# A nanobody against the helix and strand of a Chlorobiales dehydratase

A glutamine on a helix near the amino terminus marked the centre of the site, where all three nanobody CDRs converged. The target was a putative pterin-4-alpha-carbinolamine dehydratase from Chlorobiales. All structures were computed, and each effect was inferred by comparing predicted interfaces, with nothing measured.

Target sequence: MKTPLLSDSEIQQQLASLNGWTINGTVLEKKFSFVYKQGEPSPFMRGLFLVERIASLAEAADHHPDITLTYPAVTVQLTTHDSGGLTEKDFALAKRIDLIG

Starting nanobody: QVQLQESGGGLVQPGGSLRLSCAASGLTFYIVSMGWFRQAPGKEREFVAMIYTKDGKTDYADSVKGRFTISRDNGKNTVYLQMDSLKPEDTAVYYCAAILSSDTDSGSRRYTNSWGQGTQVTVSS

The two are predicted to dock like this:
């Protein structure tokens, strides 16, 4: 059984509870930017550490985003392919990701 | 970018009332919904109330239904939260949130959100 799509009002309410996420069509996404700080790992390494934590959350939820790591940034993109859009699974994982930071 | 400024918080006794306001400035014509969230110490932020621009419908958390009323003044892009019959459990920082839509004629859905800095509500005997 496919997870139900959220209505537009449900999407607005769920997005309002998140920090810094954007909806683009059927995709929920956030870009995490890093700048060099003396005494800390490089932006790339801090991004990799974030990717590792996100991957752990995704595995536990059995719901996996597309994750892009670049030198200054990590971009996380969520959608529920089987349902053809945004579902509770996307927002639940995004909420857990927000708690990392 | 939209800026949100909350006001109206304070200290009130149980059973009392407060009215919160949130004024939006900037790209006000693209706000598709506005609402309130709250965060008590040691707890996650939780939904309180939301009002939708399209049809004026409202949603409330079960914990505040019948006690809180959200309303909007479209002429000022201001949302209000009337809080009646306040309880100690309502103590929290209250944040205004707005959902913004992209200003495109293409019909593409692009939503972002913005939060205010919050206003403290304390209900204490």
């Amino acid at each position: 059984m496919k997870t139900p799509l959220l209505s537009d009002s449900e999407i607005q309410q769920q997005l309002a509870s998140l920090n810094g996420w954007t909806i683009n069509g059927t995709v929920l996404e956030k870009k995490f930017s890093f700048v060099y700080k003396q005494g800390e790992p490089s932006p790339f390494m801090r991004g990799l550490f974030l990717v590792e934590r996100i991957a752990s959350l995704a595995e536990a939820a059995d719901h996996h985003p597309d994750i892009t790591l670049t030198y200054p940034a990590v971009t996380v993109q969520l959608t529920t392919h089987d349902s053809g859009g945004l579902t509770e699974k996307d927002f639940a994982l995004a909420k857990r990701i927000d708690l990392i930071g | 970018q939209v800026q949100l400024q909350e006001s109206g918080g304070g200290l009130v006794q149980p059973g009392g009332s407060l009215r919160l306001s949130c004024a939006a400035s900037g790209l006000t014509f693209y706000i598709v919904s506005m609402g309130w969230f709250r965060q008590a110490p040691g707890k996650e932020r939780e939904f309180v109330a939301m009002i939708y621009t399209k049809d004026g419908k409202t949603d409330y958390a079960d914990s505040v239904k019948g006690r809180f009323t959200i309303s909007r003044d479209n002429g000022k892009n201001t949302v209000y939260l009337q809080m009646d019959s306040l309880k100690p459990e309502d103590t929290a920082v209250y944040y205004c949130a707005a959902i913004l839509s992209s200003d495109t004629d293409s019909g593409s859905r692009r939503y972002t959100n913005s939060w205010g800095q919050g206003t403290q509500v304390t209900v204490s005997s």

Numbering is sequential along each chain and follows no antibody scheme. The glutamine, Gln12, lay on a helical face running from Asp8 to Ser17, next to a strand from Thr22 to Asn24. Every substitution was made in the binder, and each variant was compared with the template, the best design up to that point. Only an improvement replaced the template.

## CDR3 along the target strand

T112I replaced a CDR3 threonine that rested against target Thr22. The modelled interaction became far weaker, and no reliable pose emerged. Isoleucine is larger and lacks a hydroxyl, so crowding or lost polarity may have been responsible.

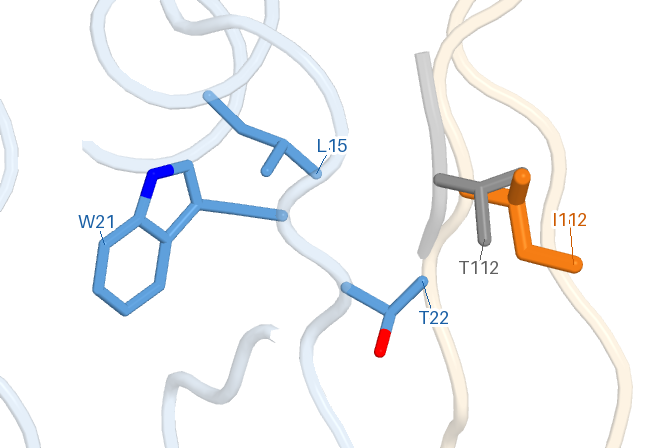
T112I beside target Leu15, Trp21 and Thr22, with the old side chain gray, the new one orange and target residues blue. Only one of the repeated predictions is pictured each time, with dashes for its possible hydrogen bonds; the discussion ignores those that don't recur across predictions.

In V32L+Y52G+Y111Q, the outgoing Val32 had grazed target Gln12, while Tyr52 had lain against Ser9 and Gln12. Tyr111 had hydrogen-bonded to target Asp8, packed on Asp8, Ile11, Gln12 and Ile23, and paired its backbone with Ile23. The combination was expected to hurt. Leu32 met Gln12, but Gly52 made no lasting contact and Gln111 kept only the backbone pairing. Removing two aromatic rings probably cost more packing than the leucine supplied.

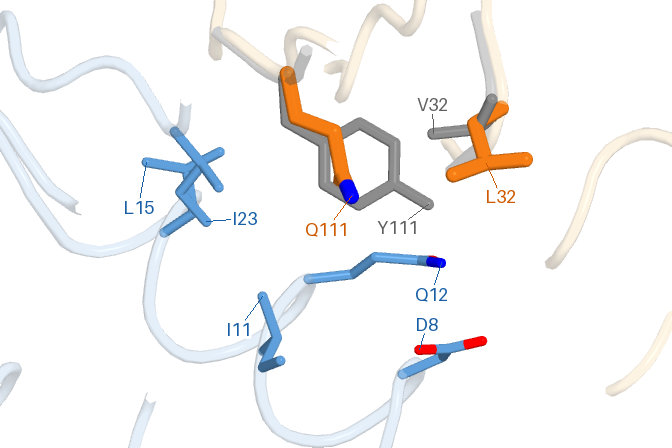
Y111Q and V32L with target Asp8, Ile11, Gln12 and Ile23.

Y111H changed only the tyrosine spanning the target's helix and strand. By the model, this variant was much less likely to bind, and it could not be placed with confidence. A polar imidazole may have suited the surface around target Ile11 and Ile23 poorly.

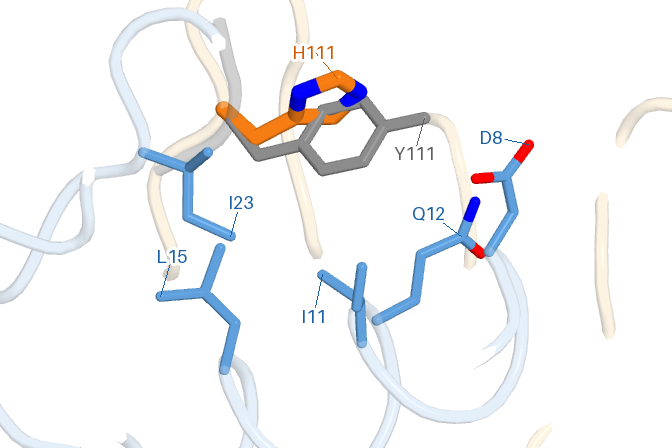
Y111H with target Asp8, Ile11, Gln12 and Ile23.

Y52K+R109Y+N113S altered Tyr52, on the target helix, and two CDR3 residues. Arg109 had formed a salt bridge with target Asp8 and hydrogen bonds to Gly25, while Asn113 had bonded to the backbone of Leu15 and Leu18. A large loss of binding was predicted, with no dependable pose. Tyrosine cannot make the salt bridge, but the blame could not be divided among the three substitutions.

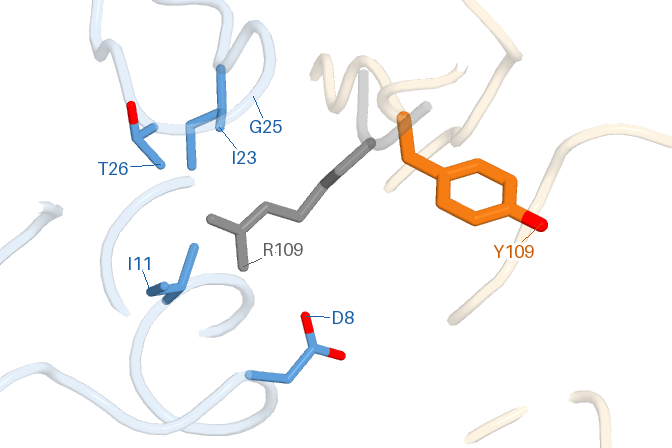
R109Y with target Asp8, Ile11, Ile23 and Gly25.

## CDR1 and CDR2 over the helix

Y52F removed just the hydroxyl from the ring lying on target Ser9 and Gln12. This was expected to hurt badly, and the pose became uncertain. The hydroxyl may have suited these polar neighbours, but the contacts did not explain the severity, since the variant containing Gly52 had retained a pose.

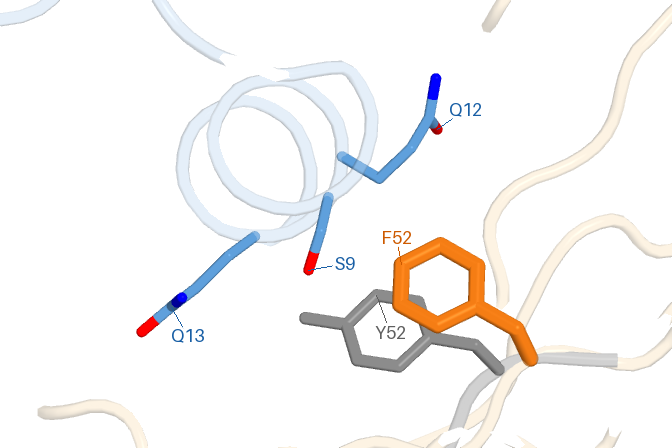
Y52F with target Ser9, Gln12 and Gln13.

S33G deleted the CDR1 side chain that hydrogen-bonded to target Gln12. The model judged binding far less likely and offered no trustworthy complex. The serine plausibly held the glutamine's amide in place, although glycine could also have loosened the loop.

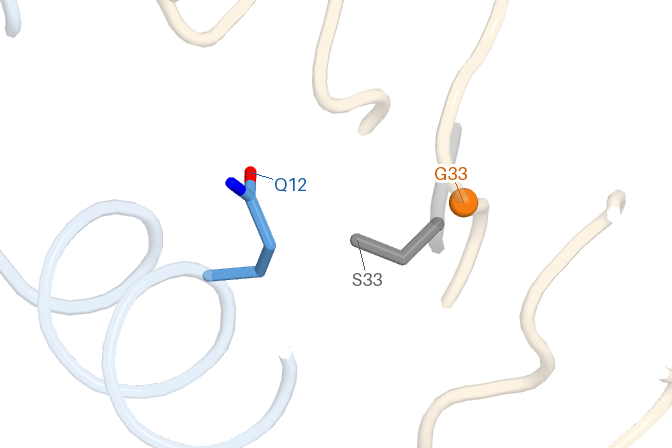
S33G beside target Gln12.

## The CDR3 loop and its surroundings

D103Y exchanged a CDR3 aspartate that had no steady contact with the target. The modelled interaction grew stronger, and this variant became the template. Tyr103 made no steady contact either, and a few contacts elsewhere lapsed, including Tyr111's packing on target Asp8. The interface did not account for the gain, which may have arisen within the loop.

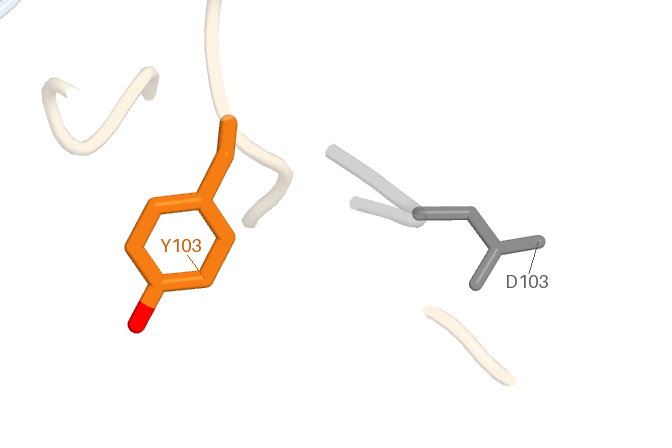
D103Y, with the old binder laid onto the new pose and no target residue close enough to draw.

N113W put the largest side chain in place of the asparagine bonded to the backbone of target Leu15 and Leu18. The variant was much less likely to bind, by the model, and lacked a credible pose. The indole was probably too bulky for the turn at the end of the helix.

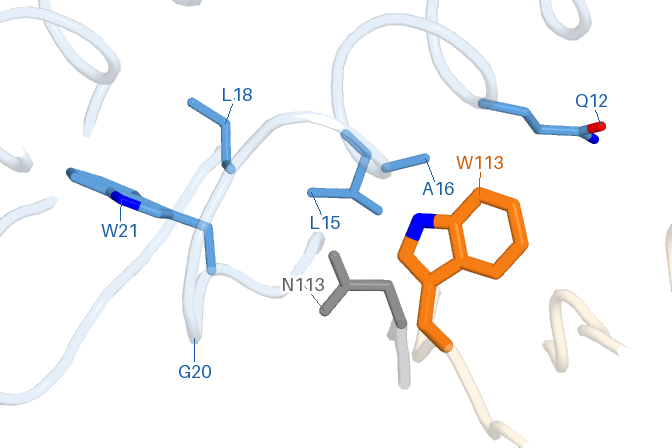
N113W with target Leu15, Ala16, Leu18 and Trp21.

T104G+Y111L+T112S replaced Thr104, which had no regular target partner, along with Tyr111, bonded to target Asp8, and Thr112, resting on Thr22. Predicted binding was essentially unchanged, so the template stayed. Leu111 lost the helix contacts but still paired with and packed on target Ile23, and Ser112 only brushed its neighbours. In this company the tyrosine was dispensable, perhaps because leucine preserved a nonpolar contact with the strand.

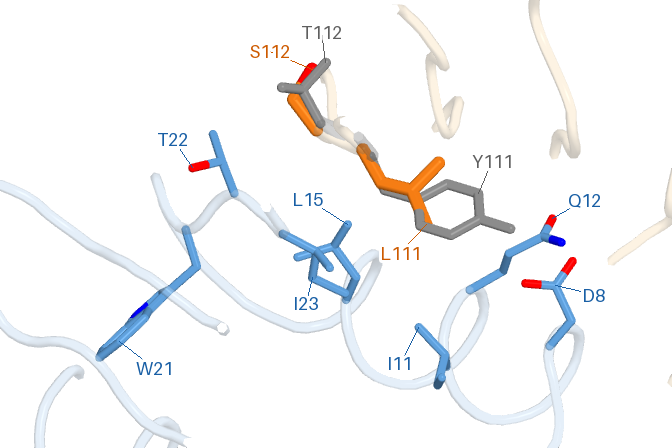
Y111L and T112S with target Asp8, Gln12, Thr22 and Ile23.

V32A shortened the CDR1 valine at the fringe of target Gln12. It was expected to help and was carried forward. Ala32 remained just as peripheral, but Tyr111 recovered its packing on target Asp8. The smaller side chain may have let the loops settle differently.

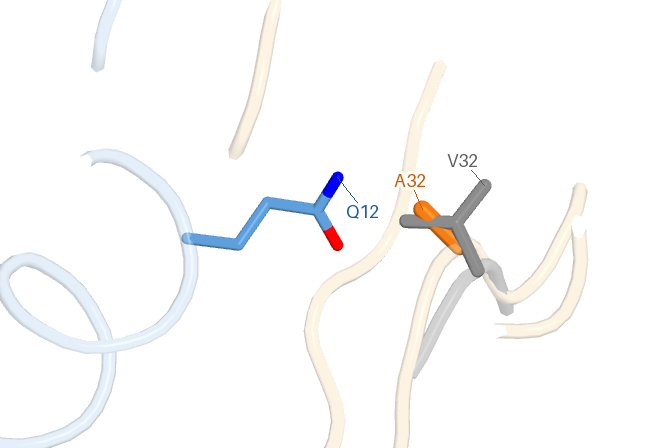
V32A beside target Gln12.

## The middle and end of the helix

I99H replaced the CDR3 isoleucine seated on target Gln12, Leu15 and Ala16. The modelled interaction weakened sharply, leaving no reliable pose. A flat, polar ring was presumably a poor match for this largely aliphatic patch.

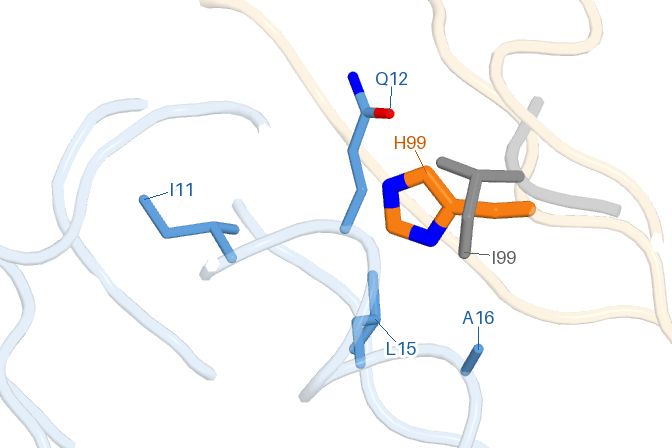
I99H with target Gln12, Leu15 and Ala16.

I99V trimmed one carbon from the same isoleucine. The model found binding about as likely as before, and Ile99 was retained. Valine kept target Gln12 and Ala16 but no longer reached Leu15. Binder Asn113 now packed on Leu15 and Met50 on Ala16, which may have compensated.

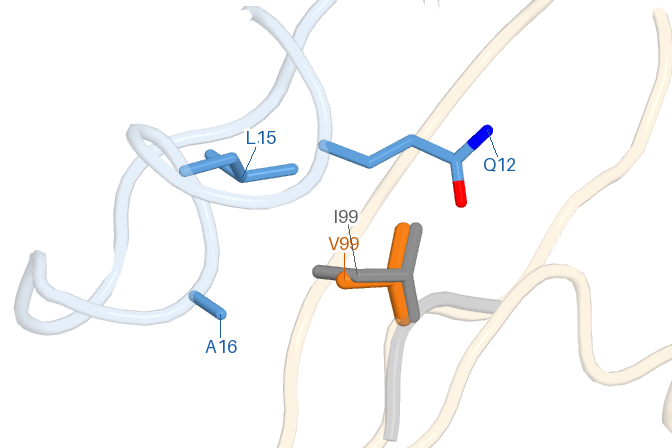
I99V with target Gln12, Leu15 and Ala16.

Y30P+S101E+Y111L changed two residues without steady target contacts, together with Tyr111, which by then hydrogen-bonded to both Asp8 and Gln12 of the target. The modelled interaction strengthened, and all three substitutions entered the template. Leu111 kept only its backbone pairing and packing with target Ile23, while Pro30 and Glu101 formed no lasting contacts. Binder Asn113 gained packing on Leu15, and Arg110 lost its bond to Asn24. A change in loop conformation was a possible cause, but no single substitution could be credited.

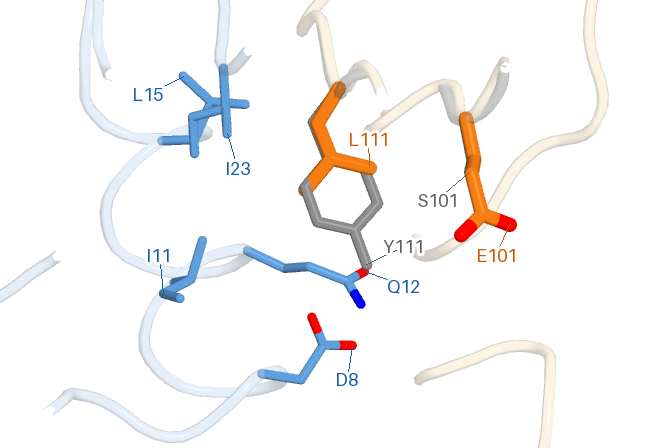
Y111L and S101E with target Asp8, Ile11, Gln12 and Ile23.

S33R+I99R+R110P removed the serine bonded to target Gln12, the isoleucine on the helix and an arginine lying against Thr22. Together they were expected to hurt severely, and no convincing pose was found. Two long, charged side chains may have overfilled the space around Gln12, and proline may have distorted the backbone beside the strand.

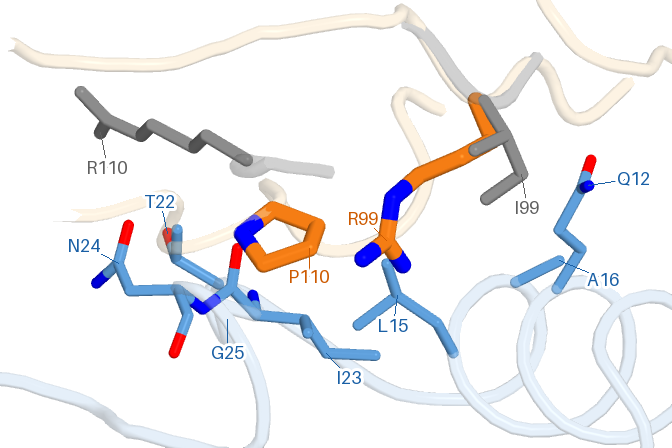
I99R and R110P, laid onto the earlier design's pose, with target Gln12, Leu15, Thr22 and Asn24.

In A32M+D59N+N113P, Ala32 had been marginal to target Gln12, and Asp59 to Ser9 and Gln13. Asn113 had bonded to the target backbone at Leu15 and Leu18. The set was expected neither to help nor to hurt, and was not kept. Met32 stayed peripheral, Asn59 hydrogen-bonded to target Gln13, and Pro113 packed on Leu15 and Thr22 without the asparagine's bonds. Gains and losses may have cancelled.

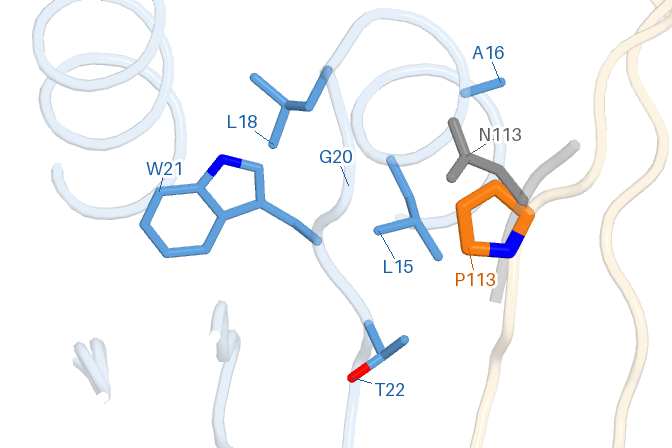
N113P with target Leu15, Leu18 and Thr22.

## The residues enclosing Gln12

S33T+Y52R+I99S altered three residues touching target Gln12, among them Tyr52, which now also hydrogen-bonded to the backbone of Ser9. Binding became far less likely, by the model, and the pose was unresolved. The glutamine's close-fitting surroundings were probably disrupted, although the individual effects were not separable.

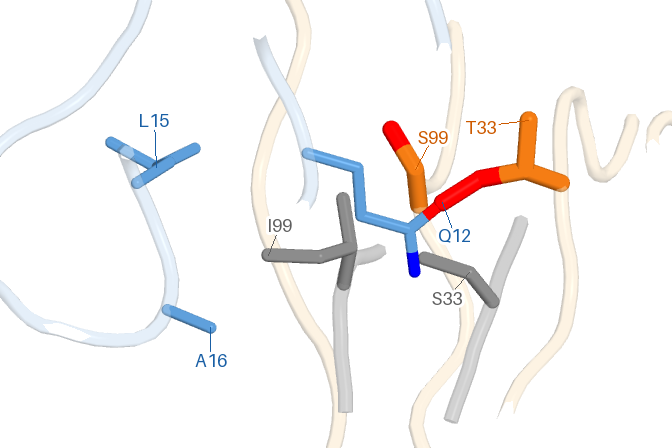
I99S and S33T with target Gln12, Leu15 and Ala16.

S33I exchanged the hydroxyl bonded to target Gln12 for a branched hydrocarbon. The modelled interaction was much weaker. Ile33 packed on Gln12 without a hydrogen bond, and binder Met50 and Tyr52 both lost their packing on it. Taken with S33G, this suggested that the position needed both polarity and a small size.

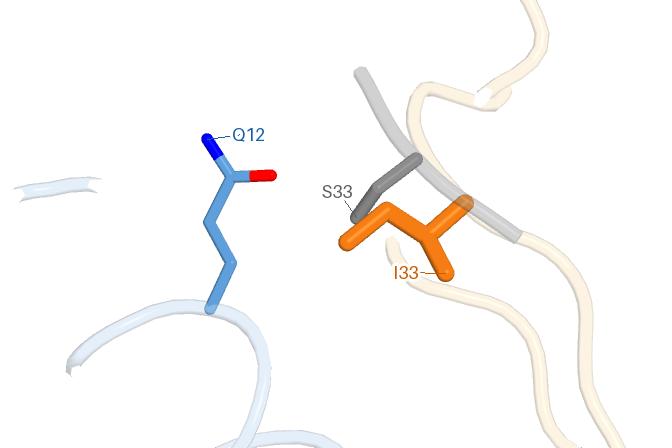
S33I beside target Gln12.

I99V was tried again on the newer template, where Ile99 still covered target Gln12, Leu15 and Ala16. The modelled interaction held steady, and the template was unchanged. Valine again gave up Leu15, this time with no gains elsewhere, implying that this particular contact mattered little.

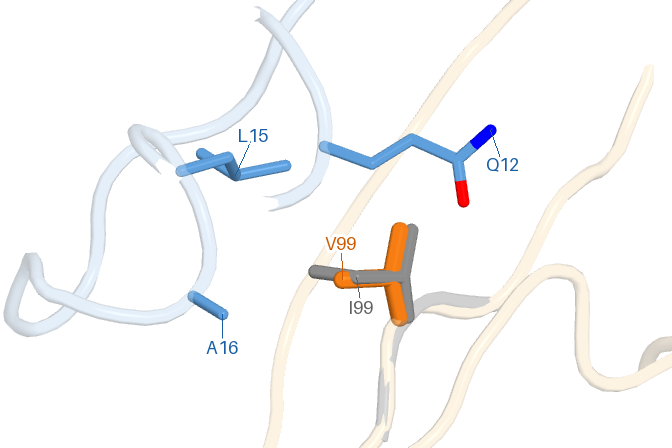
I99V in the newer template, with target Gln12, Leu15 and Ala16.

S33P+D59L+N113S replaced the serine bonded to target Gln12, the aspartate near Ser9 and Gln13, and the asparagine bonded at the helix end. By the model, the variant was far less likely to bind. Pro33 and Ser113 packed on target Gln12 and Leu15, respectively, without hydrogen bonds, and Leu59 scarcely reached Gln13. Binder Met50 and Tyr52 lost their packing on Gln12, as with S33I, making position 33 a likely, though unproven, cause.

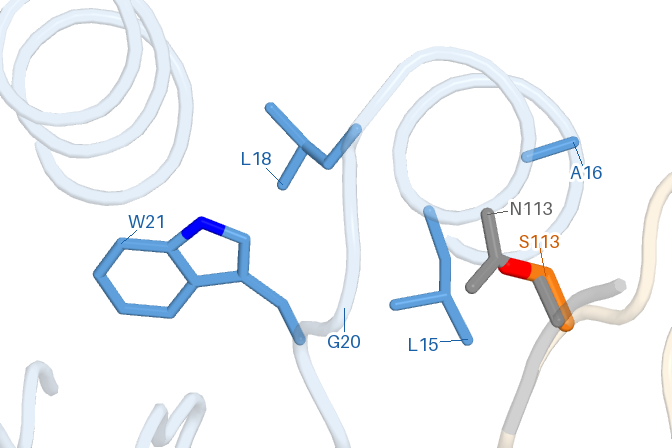
N113S with target Leu15, Ala16 and Leu18.

## What the target wants from a binder

The best design carried Y30P+V32A+S101E+D103Y+Y111L. Its interface was modelled with confidence, and its predicted binding was far stronger than that of the starting nanobody.

Final nanobody: QVQLQESGGGLVQPGGSLRLSCAASGLTFPIASMGWFRQAPGKEREFVAMIYTKDGKTDYADSVKGRFTISRDNGKNTVYLQMDSLKPEDTAVYYCAAILESYTDSGSRRLTNSWGQGTQVTVSS

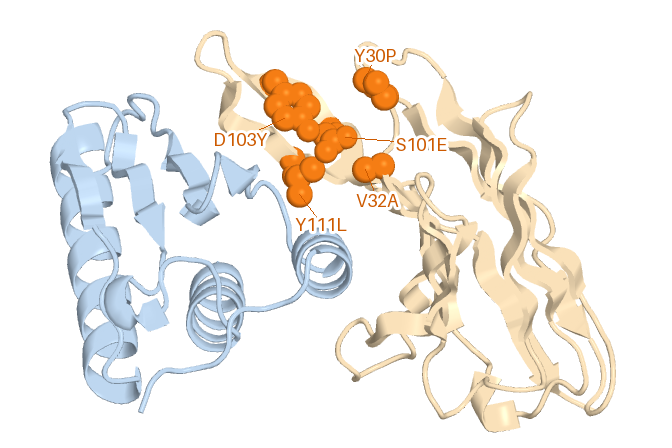
The final complex, with the target pale blue, the binder pale orange and side chains differing from the start as orange spheres.

The predictions favoured keeping target Gln12 enclosed by binder Ser33, Met50, Tyr52 and a branched aliphatic residue, isoleucine or valine, at position 99. Binder Phe37, Phe47 and Trp115 covered the helix from Gln13 to Ser17, but they and Met50 were never varied.

Along the target strand, the preferred designs paired the backbone of binder position 111 with Ile23, using tyrosine or leucine, and had a small hydroxyl-bearing residue at 112. They also kept Arg109 opposite target Asp8, although this was never tested alone. The helix end suited a compact residue at 113, either asparagine or, in one combination, proline.

The predictions argued against replacing Ser33 or Tyr52, and against histidine at 99 or 111, isoleucine at 112 and tryptophan at 113. The computed gains came from variants that preserved the residues cradling Gln12 and included changes at or beyond the edge of the interface.